# A helical minibinder on a ricin B-type lectin domain: reading an interface one replacement at a time

We begin with a 78-residue helical minibinder and its target, a Ricin B lectin domain-containing protein from Mycenaceae. Domains of this family are best known for binding sugars.

Target sequence: MTLSFISIFLASAFLNSQVNAQQPPLAGQTVQFRTGLSDGEWPTGGCLSASSNADGAAVVIEMCSAPTAANSWVVPNGNNADGPLQIFGDKCLDVTDGVDADGTKLQIWTCASGNTNQLWEPEFGSVGNIVWVGMNKCVDLTDGNTANGNQLQVWDCDTSNPNQIWGVSIVD

Starting design: MSSEELIELYKEHVKAKNEGNKGLAKEIMDKILDEIEKLSEEEQDELLEKLFEGGLKIFYLIVMSFIAKLRRKKLEEQ

This is the structural model for those sequences.
Amino acid sequence: MTLSFISIFLASAFLNSQVNAQQPPLAGQTVQFRTGLSDGEWPTGGCLSASSNADGAAVVIEMCSAPTAANSWVVPNGNNADGPLQIFGDKCLDVTDGVDADGTKLQIWTCASGNTNQLWEPEFGSVGNIVWVGMNKCVDLTDGNTANGNQLQVWDCDTSNPNQIWGVSIVD
Amino acid sequence: MSSEELIELYKEHVKAKNEGNKGLAKEIMDKILDEIEKLSEEEQDELLEKLFEGGLKIFYLIVMSFIAKLRRKKLEEQ
């Protein structure tokens, strides 16, 4: 082993922070979703965020920082279960017009029971995908671009696509 | 398969992807992931450490995400 004890400790702690640090969400928890492509270490990097509290507001990448109302999502049904992803108390992650096509942009919209445009399955271990139920499309970081304001999209789920890898930080 | 062999396969994947050969790129990645699934958890952790220390950020993310899905699936089957 060429690693020192300090290097081994830092590597293991960092790997746990990236693979197991953020436990999958339990039902009803509030979380941040951090892109796996973020530069720098926690707490910086890019988080799934709403651009404003309004129907049709773009869902964009923004610096995570401390939790805010705009980057904190309630996961009512938890990991590996179909459900909405809620923000601002009454808005949900929403596929614009429900268009099942690669590149369809993500927005928020008033939560509506039975609205399949708002039906997501979080599929997390330490990291994971956010799957649009029934469509085999995943929340995707457009062009892999971590710059603030870049609007997110859905794209066919692909195991090798790092734009679809997210980490979860529990907000409480 | 050794970590070094997996890294070489990843370089071939990137080359195929850069050349626009999507079919070959997919075939190589499928092979990489299949070989990683055959590794013990200890060997998988060693691979992740090597990728992290080597600065192979994209490959590290892909491998970390795949391993996380594998381990989640096992936990749910218990």

How does the binder sit? Mostly on its fourth helix. There, binder Leu61 rests on target Gly36, Leu37 and Ile165, while binder Ser65 also touches Ile165. Binder Ile62 and, from helix 2, Met29 both meet target Ser160. Charged and polar contacts lie around them: binder Lys57 with target Asp39, Lys69 with Asn129, and Arg72 and Glu76 with Asn80.

No experiment has checked any of this; the structures and the rankings alike are computed by models. "Ranks better" or "ranks worse" below therefore refers to predicted binding. Each mutant is compared with the parent, the best design so far.

## 1. Ser65→Lys

Problem: Position 65 lies on helix 4, and its serine is small. What does a long, positively charged side chain do there?

Solution: The mutant ranks far worse, so the parent stays. Ser65 packs against target Ile165; with Lys65 the model finds no dependable placement for the residue. Probably a long charged chain is hard to accommodate beside a hydrophobic neighbour in this arrangement.

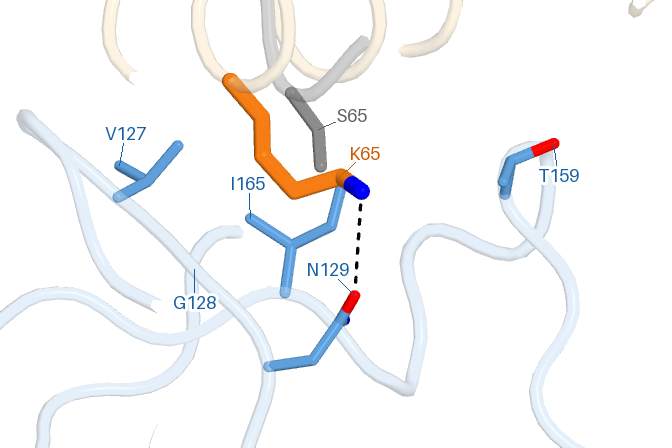
Binder Ser65→Lys, with the old side chain gray, the new one orange and target residues Val127, Gly128, Asn129, Thr159 and Ile165 blue. The close-ups each come from a single predicted structure, whose polar contacts are dashed; the description keeps to bonds found in a majority of the models.

## 2. Leu61→Trp

Problem: Leu61 is a mid-sized hydrophobic residue on helix 4. Does a much larger aromatic one serve as well?

Solution: It ranks worse, and the parent is kept. Leu61 covers target Gly36, Leu37 and Ile165, whereas Trp61 gets no reliable position. Both side chains are hydrophobic, so size is the likelier difficulty.

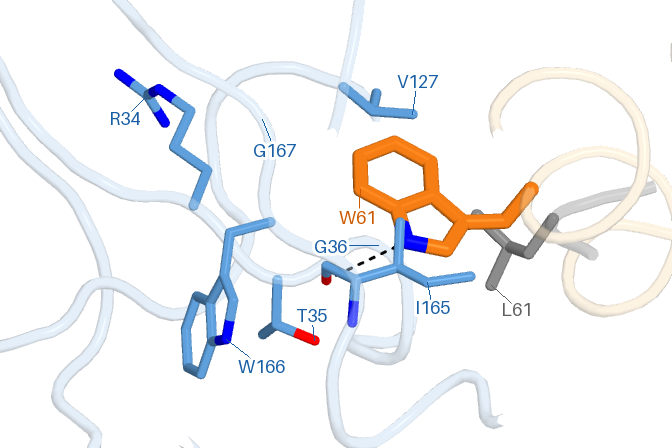
Binder Leu61→Trp near target residues Arg34, Thr35, Gly36, Val127, Ile165, Trp166 and Gly167.

## 3. Ser3→Ala + Met64→Leu

Problem: One replacement is on helix 1, the other on helix 4. How does the pair fare?

Solution: This mutant ranks better and becomes the parent. Residue 3 has no steady target contact before or after. Met64 only grazes target Val127, while Leu64 packs against it, a reasonable match of two branched hydrophobic side chains. The whole pose also shifts: binder Phe66 gains target Thr159, and Glu76 loses its hydrogen bond to Asn80. The gain belongs to the pair, since neither replacement is tested alone.

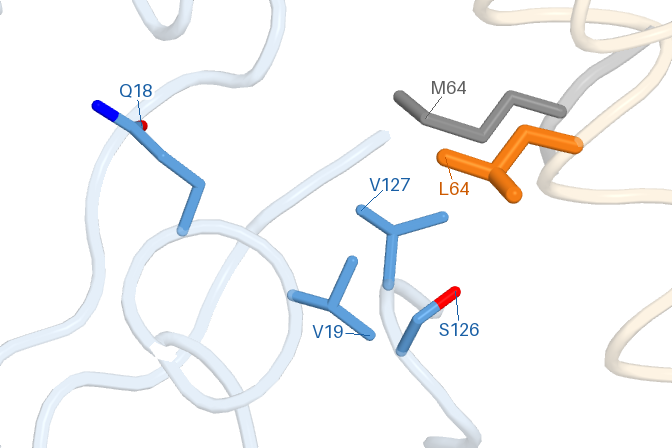
Binder Met64→Leu near target residues Gln18, Val19, Ser126 and Val127.

## 4. Leu33→Phe

Problem: Position 33 is on helix 2. What happens when its leucine gives way to a flat aromatic ring?

Solution: The mutant ranks better and is carried forward. Leu33 packs on target Thr159; Phe33 packs on both Thr159 and Ser160. The larger hydrophobic surface plausibly accounts for the gain, even though binder Arg72 no longer packs on target Asn80.

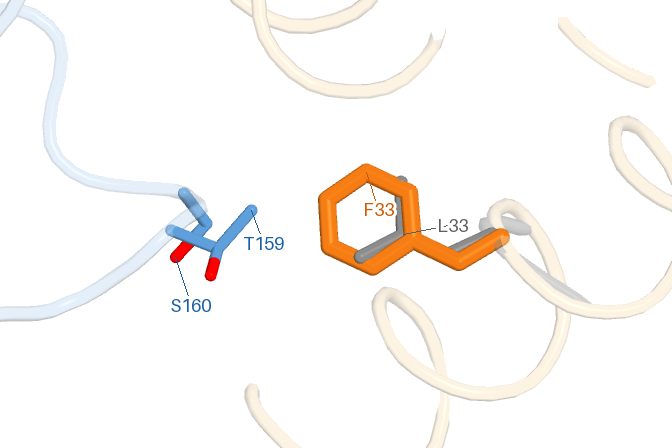
Binder Leu33→Phe near target residues Thr159 and Ser160, with the old binder laid onto the new pose.

## 5. Phe33→Lys

Problem: The target surface facing position 33 carries hydroxyl groups. Would a side chain that can hydrogen-bond do better than the ring?

Solution: It ranks far worse, and Phe33 stays. Lys33 does form a hydrogen bond to target Thr159, but the packing on Thr159 and Ser160 disappears. Binder Ala68 picks up a contact with target Gly125 as well. The likely lesson is that one polar contact does not repay the lost aromatic surface.

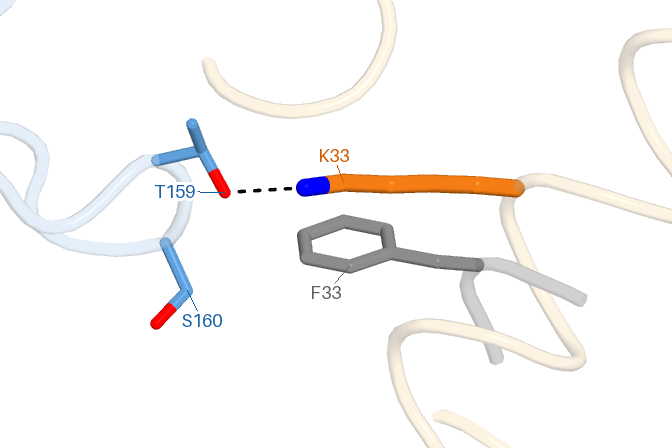
Binder Phe33→Lys near target residues Thr159 and Ser160.

## 6. Glu76→Ser

Problem: Glu76 is near the end of helix 4. Does the interface need its negative charge?

Solution: The mutant ranks better and becomes the parent. Glu76 makes only a glancing contact with target Asn80, and Ser76 makes no steady one. Elsewhere, binder Lys57 now shows a salt bridge with target Asp39. The local contacts do not explain the improvement; they suggest only that the glutamate is dispensable.

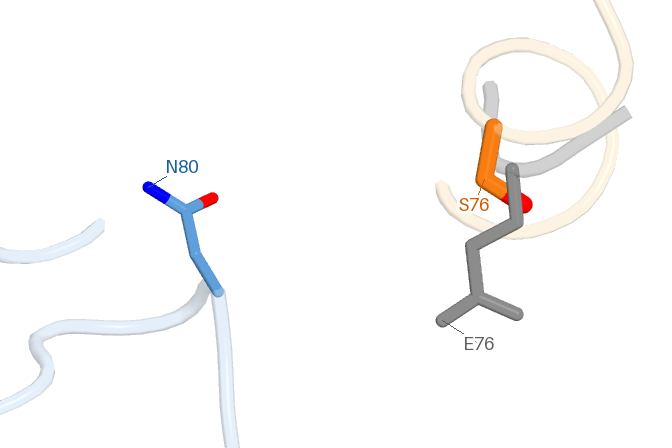
Binder Glu76→Ser near target residue Asn80.

## 7. Glu41→Arg + Leu48→Phe + Ile62→Arg + Leu75→Phe

Problem: Two arginines and two phenylalanines arrive together on helices 3 and 4. Can the interface absorb them?

Solution: This mutant ranks far worse, so the parent remains. Before the change, Ile62 packs on target Ser160, Leu48 lightly touches target Leu15, and Glu41 and Leu75 have no steady contact. Afterwards none of the four has a trustworthy position. Putting a charge in place of hydrophobic Ile62 may contribute, but the four effects cannot be separated.

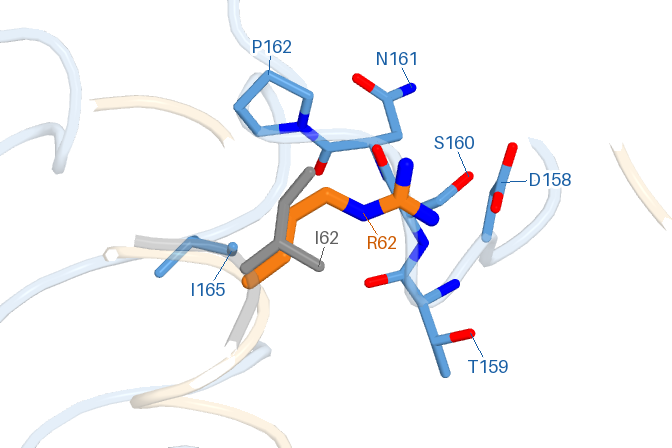
Binder Ile62→Arg near target residues Asp158, Thr159, Ser160, Asn161, Pro162 and Ile165, with the variant laid onto the earlier design's pose.

## 8. Ser65→Lys

Problem: This replacement has been seen before, but the parent has since changed. Does the new background alter the answer?

Solution: No: it again ranks far worse, and Ser65 is retained. The serine still packs on target Ile165, and the lysine still has no credible placement. The same mismatch between a long charged chain and its surroundings is the simplest inference.

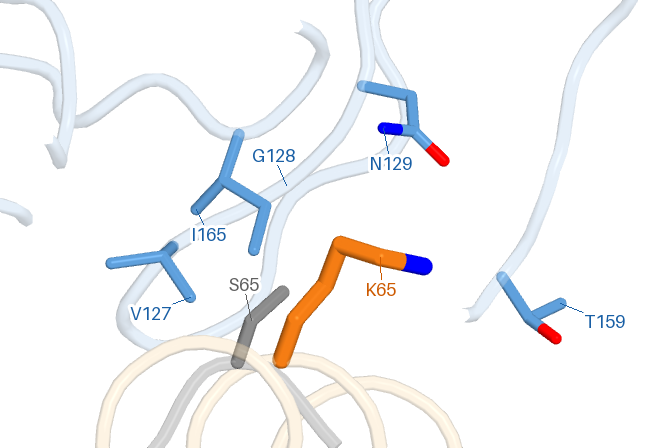
Binder Ser65→Lys near target residues Val127, Gly128, Asn129, Thr159 and Ile165.

## 9. Met29→Ile + Ile58→Asp + Ser65→Lys + Ala68→Ser

Problem: Lys65 now comes with three companions, one on helix 2 and two on helix 4. Does company change its effect?

Solution: The mutant ranks better and becomes the parent. Lys65 now packs on target Val127, Gly128 and Ile165 and hydrogen-bonds to Asn129. Ser68 packs on target Gly125 and Ser126, and its side chain hydrogen-bonds to the backbone of Ser126. Ile29 keeps target Ser160, and Asp58 keeps Pro162.

On helix 1, binder His13 gains packing and a hydrogen bond with target Ser160, and Lys17 gains a salt bridge with Asp158. In exchange, Lys57 loses Asp39 and Leu61 loses Pro162. The added polar contacts plausibly help, but which companion makes Lys65 acceptable is unresolved.

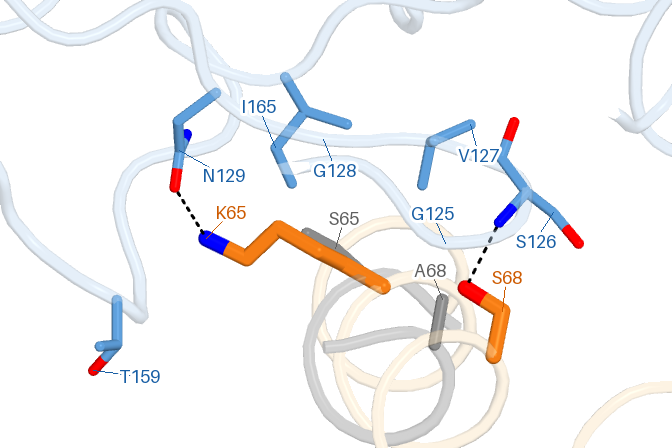
Binder Ser65→Lys and Ala68→Ser near target residues Gly125, Ser126, Val127, Gly128, Asn129, Thr159 and Ile165.

## 10. Leu61→Ser

Problem: Position 61 returns. What if its side chain is small and polar?

Solution: It ranks far worse, and the parent keeps Leu61. The leucine packs on target Gly36 and Leu37; the serine has no dependable pose. Loss of hydrophobic bulk is the likely cause.

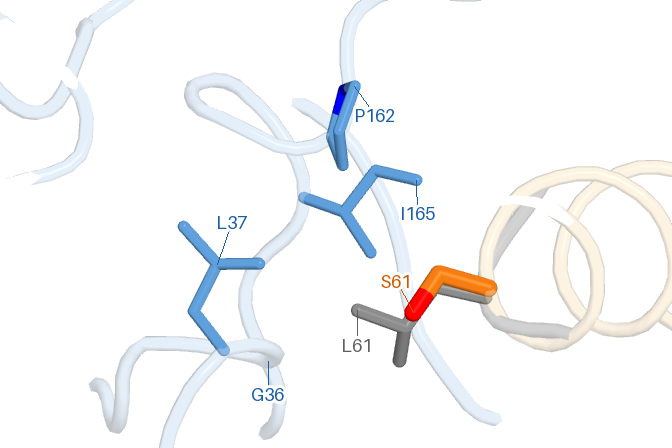
Binder Leu61→Ser near target residues Gly36, Leu37, Pro162 and Ile165, with the variant laid onto the earlier design's pose.

## 11. Leu61→Tyr + Lys69→Gln

Problem: Here position 61 receives an aromatic ring with a hydroxyl, while Lys69, also on helix 4, becomes neutral. Is that a fair exchange?

Solution: The mutant ranks worse, so the parent stands. Tyr61 holds target Gly36 and adds Trp42 and Ile165, but gives up Leu37. Gln69 exchanges light touches on target residues 123 to 125 and 127 for a side-chain hydrogen bond to the backbone of Glu123. More contacts do not bring a better rank here, and the pair leaves the blame undivided.

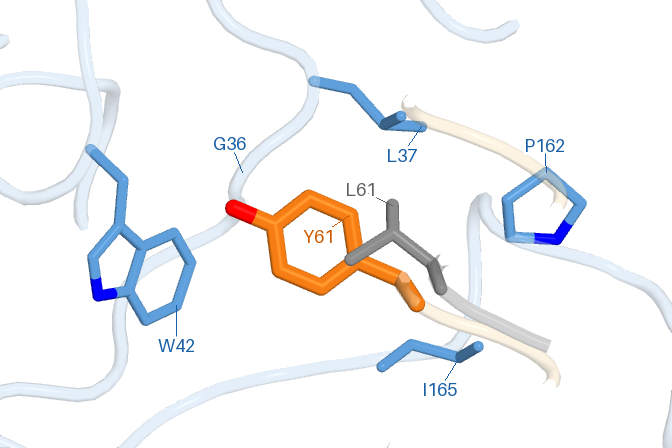
Binder Leu61→Tyr near target residues Gly36, Leu37, Trp42, Pro162 and Ile165.

## 12. Leu61→Gln

Problem: Glutamine is longer than serine but still polar. Is length enough at position 61?

Solution: Apparently not: it ranks far worse, and Leu61 remains. Its packing on target Gly36 and Leu37 gives way to an uncertain placement. Polarity looks like the handicap, because this side chain is not short.

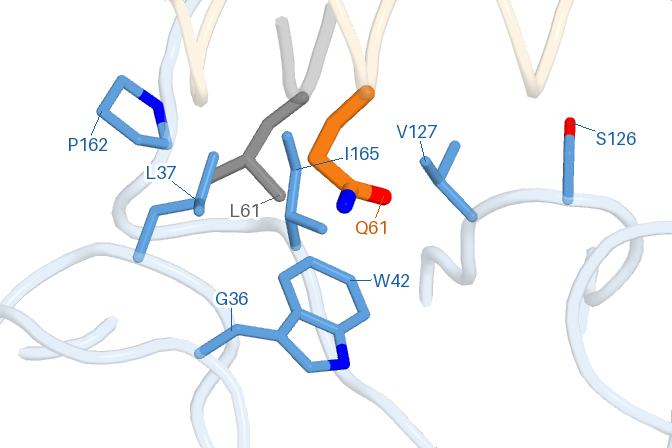
Binder Leu61→Gln near target residues Gly36, Leu37, Trp42, Ser126, Val127, Pro162 and Ile165.

## 13. Ile29→Leu + Tyr60→Ser + Lys65→Leu + Arg72→Phe

Problem: Four contacting residues change at once, three of them on helix 4. How much does the interface tolerate?

Solution: This mutant ranks far worse and is set aside. The parent's Ile29 packs on target Ser160, Tyr60 hydrogen-bonds to Gln18, Lys65 reaches Val127, Gly128, Asn129 and Ile165, and Arg72 packs on Pro24 and Gly125. None of the replacements is placed with confidence. Losing several polar groups together may matter, though no single one can be blamed.

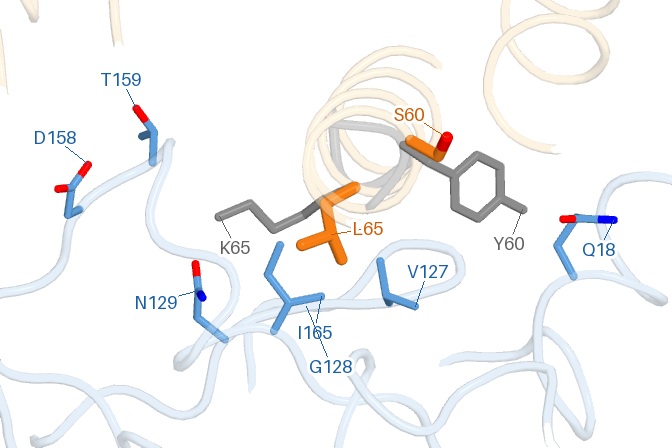
Binder Lys65→Leu and Tyr60→Ser near target residues Gln18, Val127, Gly128, Asn129, Asp158, Thr159 and Ile165, with the variant laid onto the earlier design's pose.

## 14. Glu49→Leu + Lys57→Arg + Ile62→Val + Lys69→Glu

Problem: Two of these replacements are conservative, and two alter charge. What is the net result?

Solution: It ranks worse, and the parent is unchanged. Arg57 gains a side-chain hydrogen bond to the backbone of target Leu37, Leu49 brushes Leu15, and binder Leu64 adds Gln18. Val62 still packs on Ser160, while Glu69 loses the light contacts of Lys69. The contacts do not account for the lower rank.

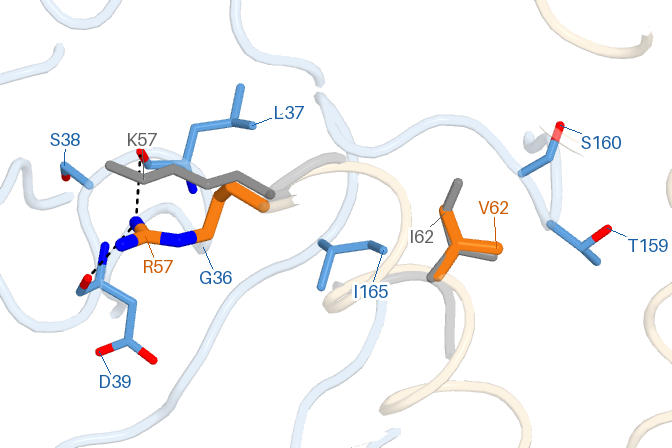
Binder Lys57→Arg and Ile62→Val near target residues Gly36, Leu37, Ser38, Asp39, Thr159, Ser160 and Ile165.

## 15. Phe52→Leu + Arg71→Phe

Problem: An aromatic residue leaves helix 3 and another appears on helix 4. Does the balance shift?

Solution: Hardly: the mutant ranks about the same, and the parent is kept. Leu52 packs on target Phe14, Leu15 and Gln18, where Phe52 only skims Gln18. Phe71 meets target Phe5 and Phe9, where Arg71 has no steady contact. Binder Lys57 and Leu61 also gain contacts, with the Gly36 backbone and Val19. Why all this brings no gain is not evident from the contacts.

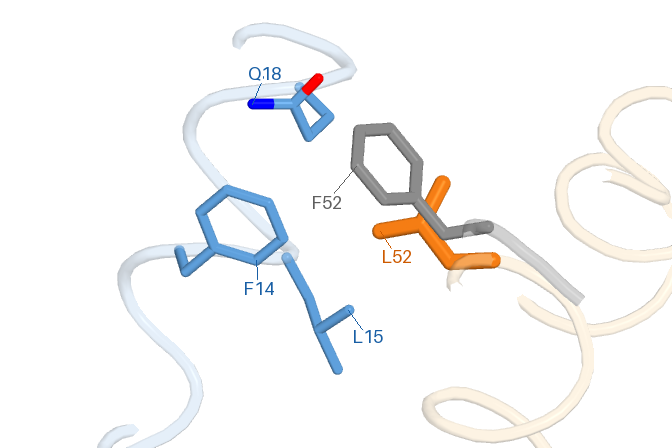
Binder Phe52→Leu near target residues Phe14, Leu15 and Gln18.

## 16. Lys17→Val + Lys57→Glu + Lys65→Leu + Lys69→Ala

Problem: Four lysines are removed together. Does the binder depend on their positive charge?

Solution: The mutant ranks far worse, so the parent stands. Its Lys17 forms a salt bridge with target Asp158 and hydrogen bonds to Ser160, and its Lys65 spans Val127, Gly128, Asn129 and Ile165. Lys69 touches its neighbours lightly, and Lys57 has no steady contact. All four replacements lack a reliable pose. Loss of charge is a plausible cause, shared among them.

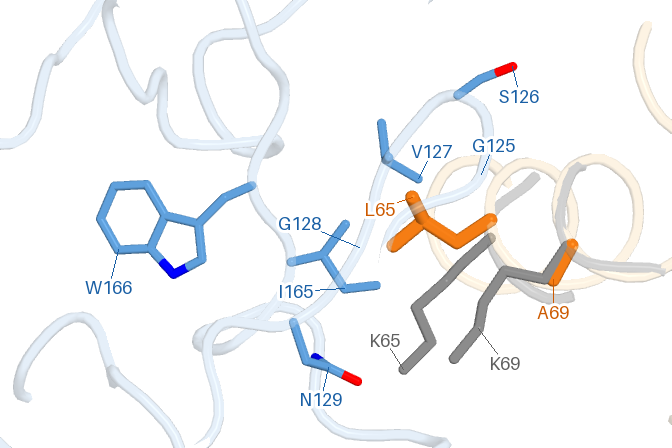
Binder Lys65→Leu and Lys69→Ala near target residues Gly125, Ser126, Val127, Gly128, Asn129, Ile165 and Trp166, with the variant laid onto the earlier design's pose.

## The overall best design

The best design is the parent established by the mutant carrying Ile29, Asp58, Lys65 and Ser68. It ranks far better than the starting design, and its predicted interface is confident.

Final design: MSAEELIELYKEHVKAKNEGNKGLAKEIIDKIFDEIEKLSEEEQDELLEKLFEGGLKDFYLIVLKFISKLRRKKLSEQ

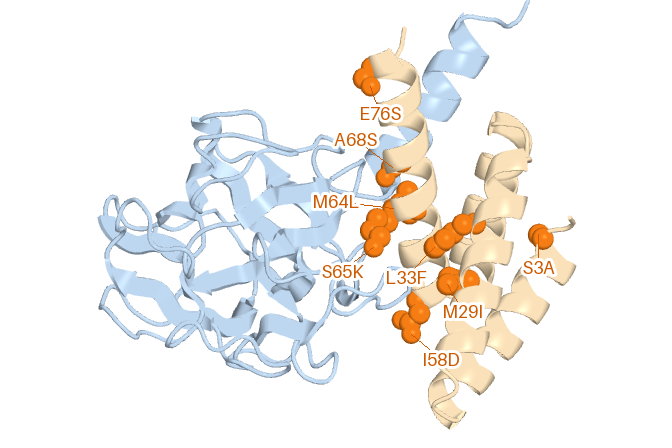
The whole final complex, with the target pale blue, the binder pale orange and the side chains that differ from the start shown as orange spheres.

## What this target wants from a binder

The predictions favor a hydrophobic core with polar contacts around it. At binder position 61, facing target Gly36 and Leu37, they favor leucine: serine and glutamine rank far worse, tryptophan worse, and tyrosine worse alongside a second change. At position 33, against target Thr159, phenylalanine ranks above leucine, and lysine should be avoided. Leu64, against Val127, and Ile62, against Ser160, fit the same pattern, though neither is tested in isolation.

Around that core, Lys17 near target Asp158, Lys65 near Asn129 and Ser68 at Ser126 supply charge or hydrogen bonding. Lys65 carries a caution: it fails twice alone and succeeds only with three companions, so it is best treated as part of a set. Glu76 is better replaced by serine. Finally, extra contacts are no guarantee of a better rank, and wholesale changes to the contacting residues of helix 4 are best avoided.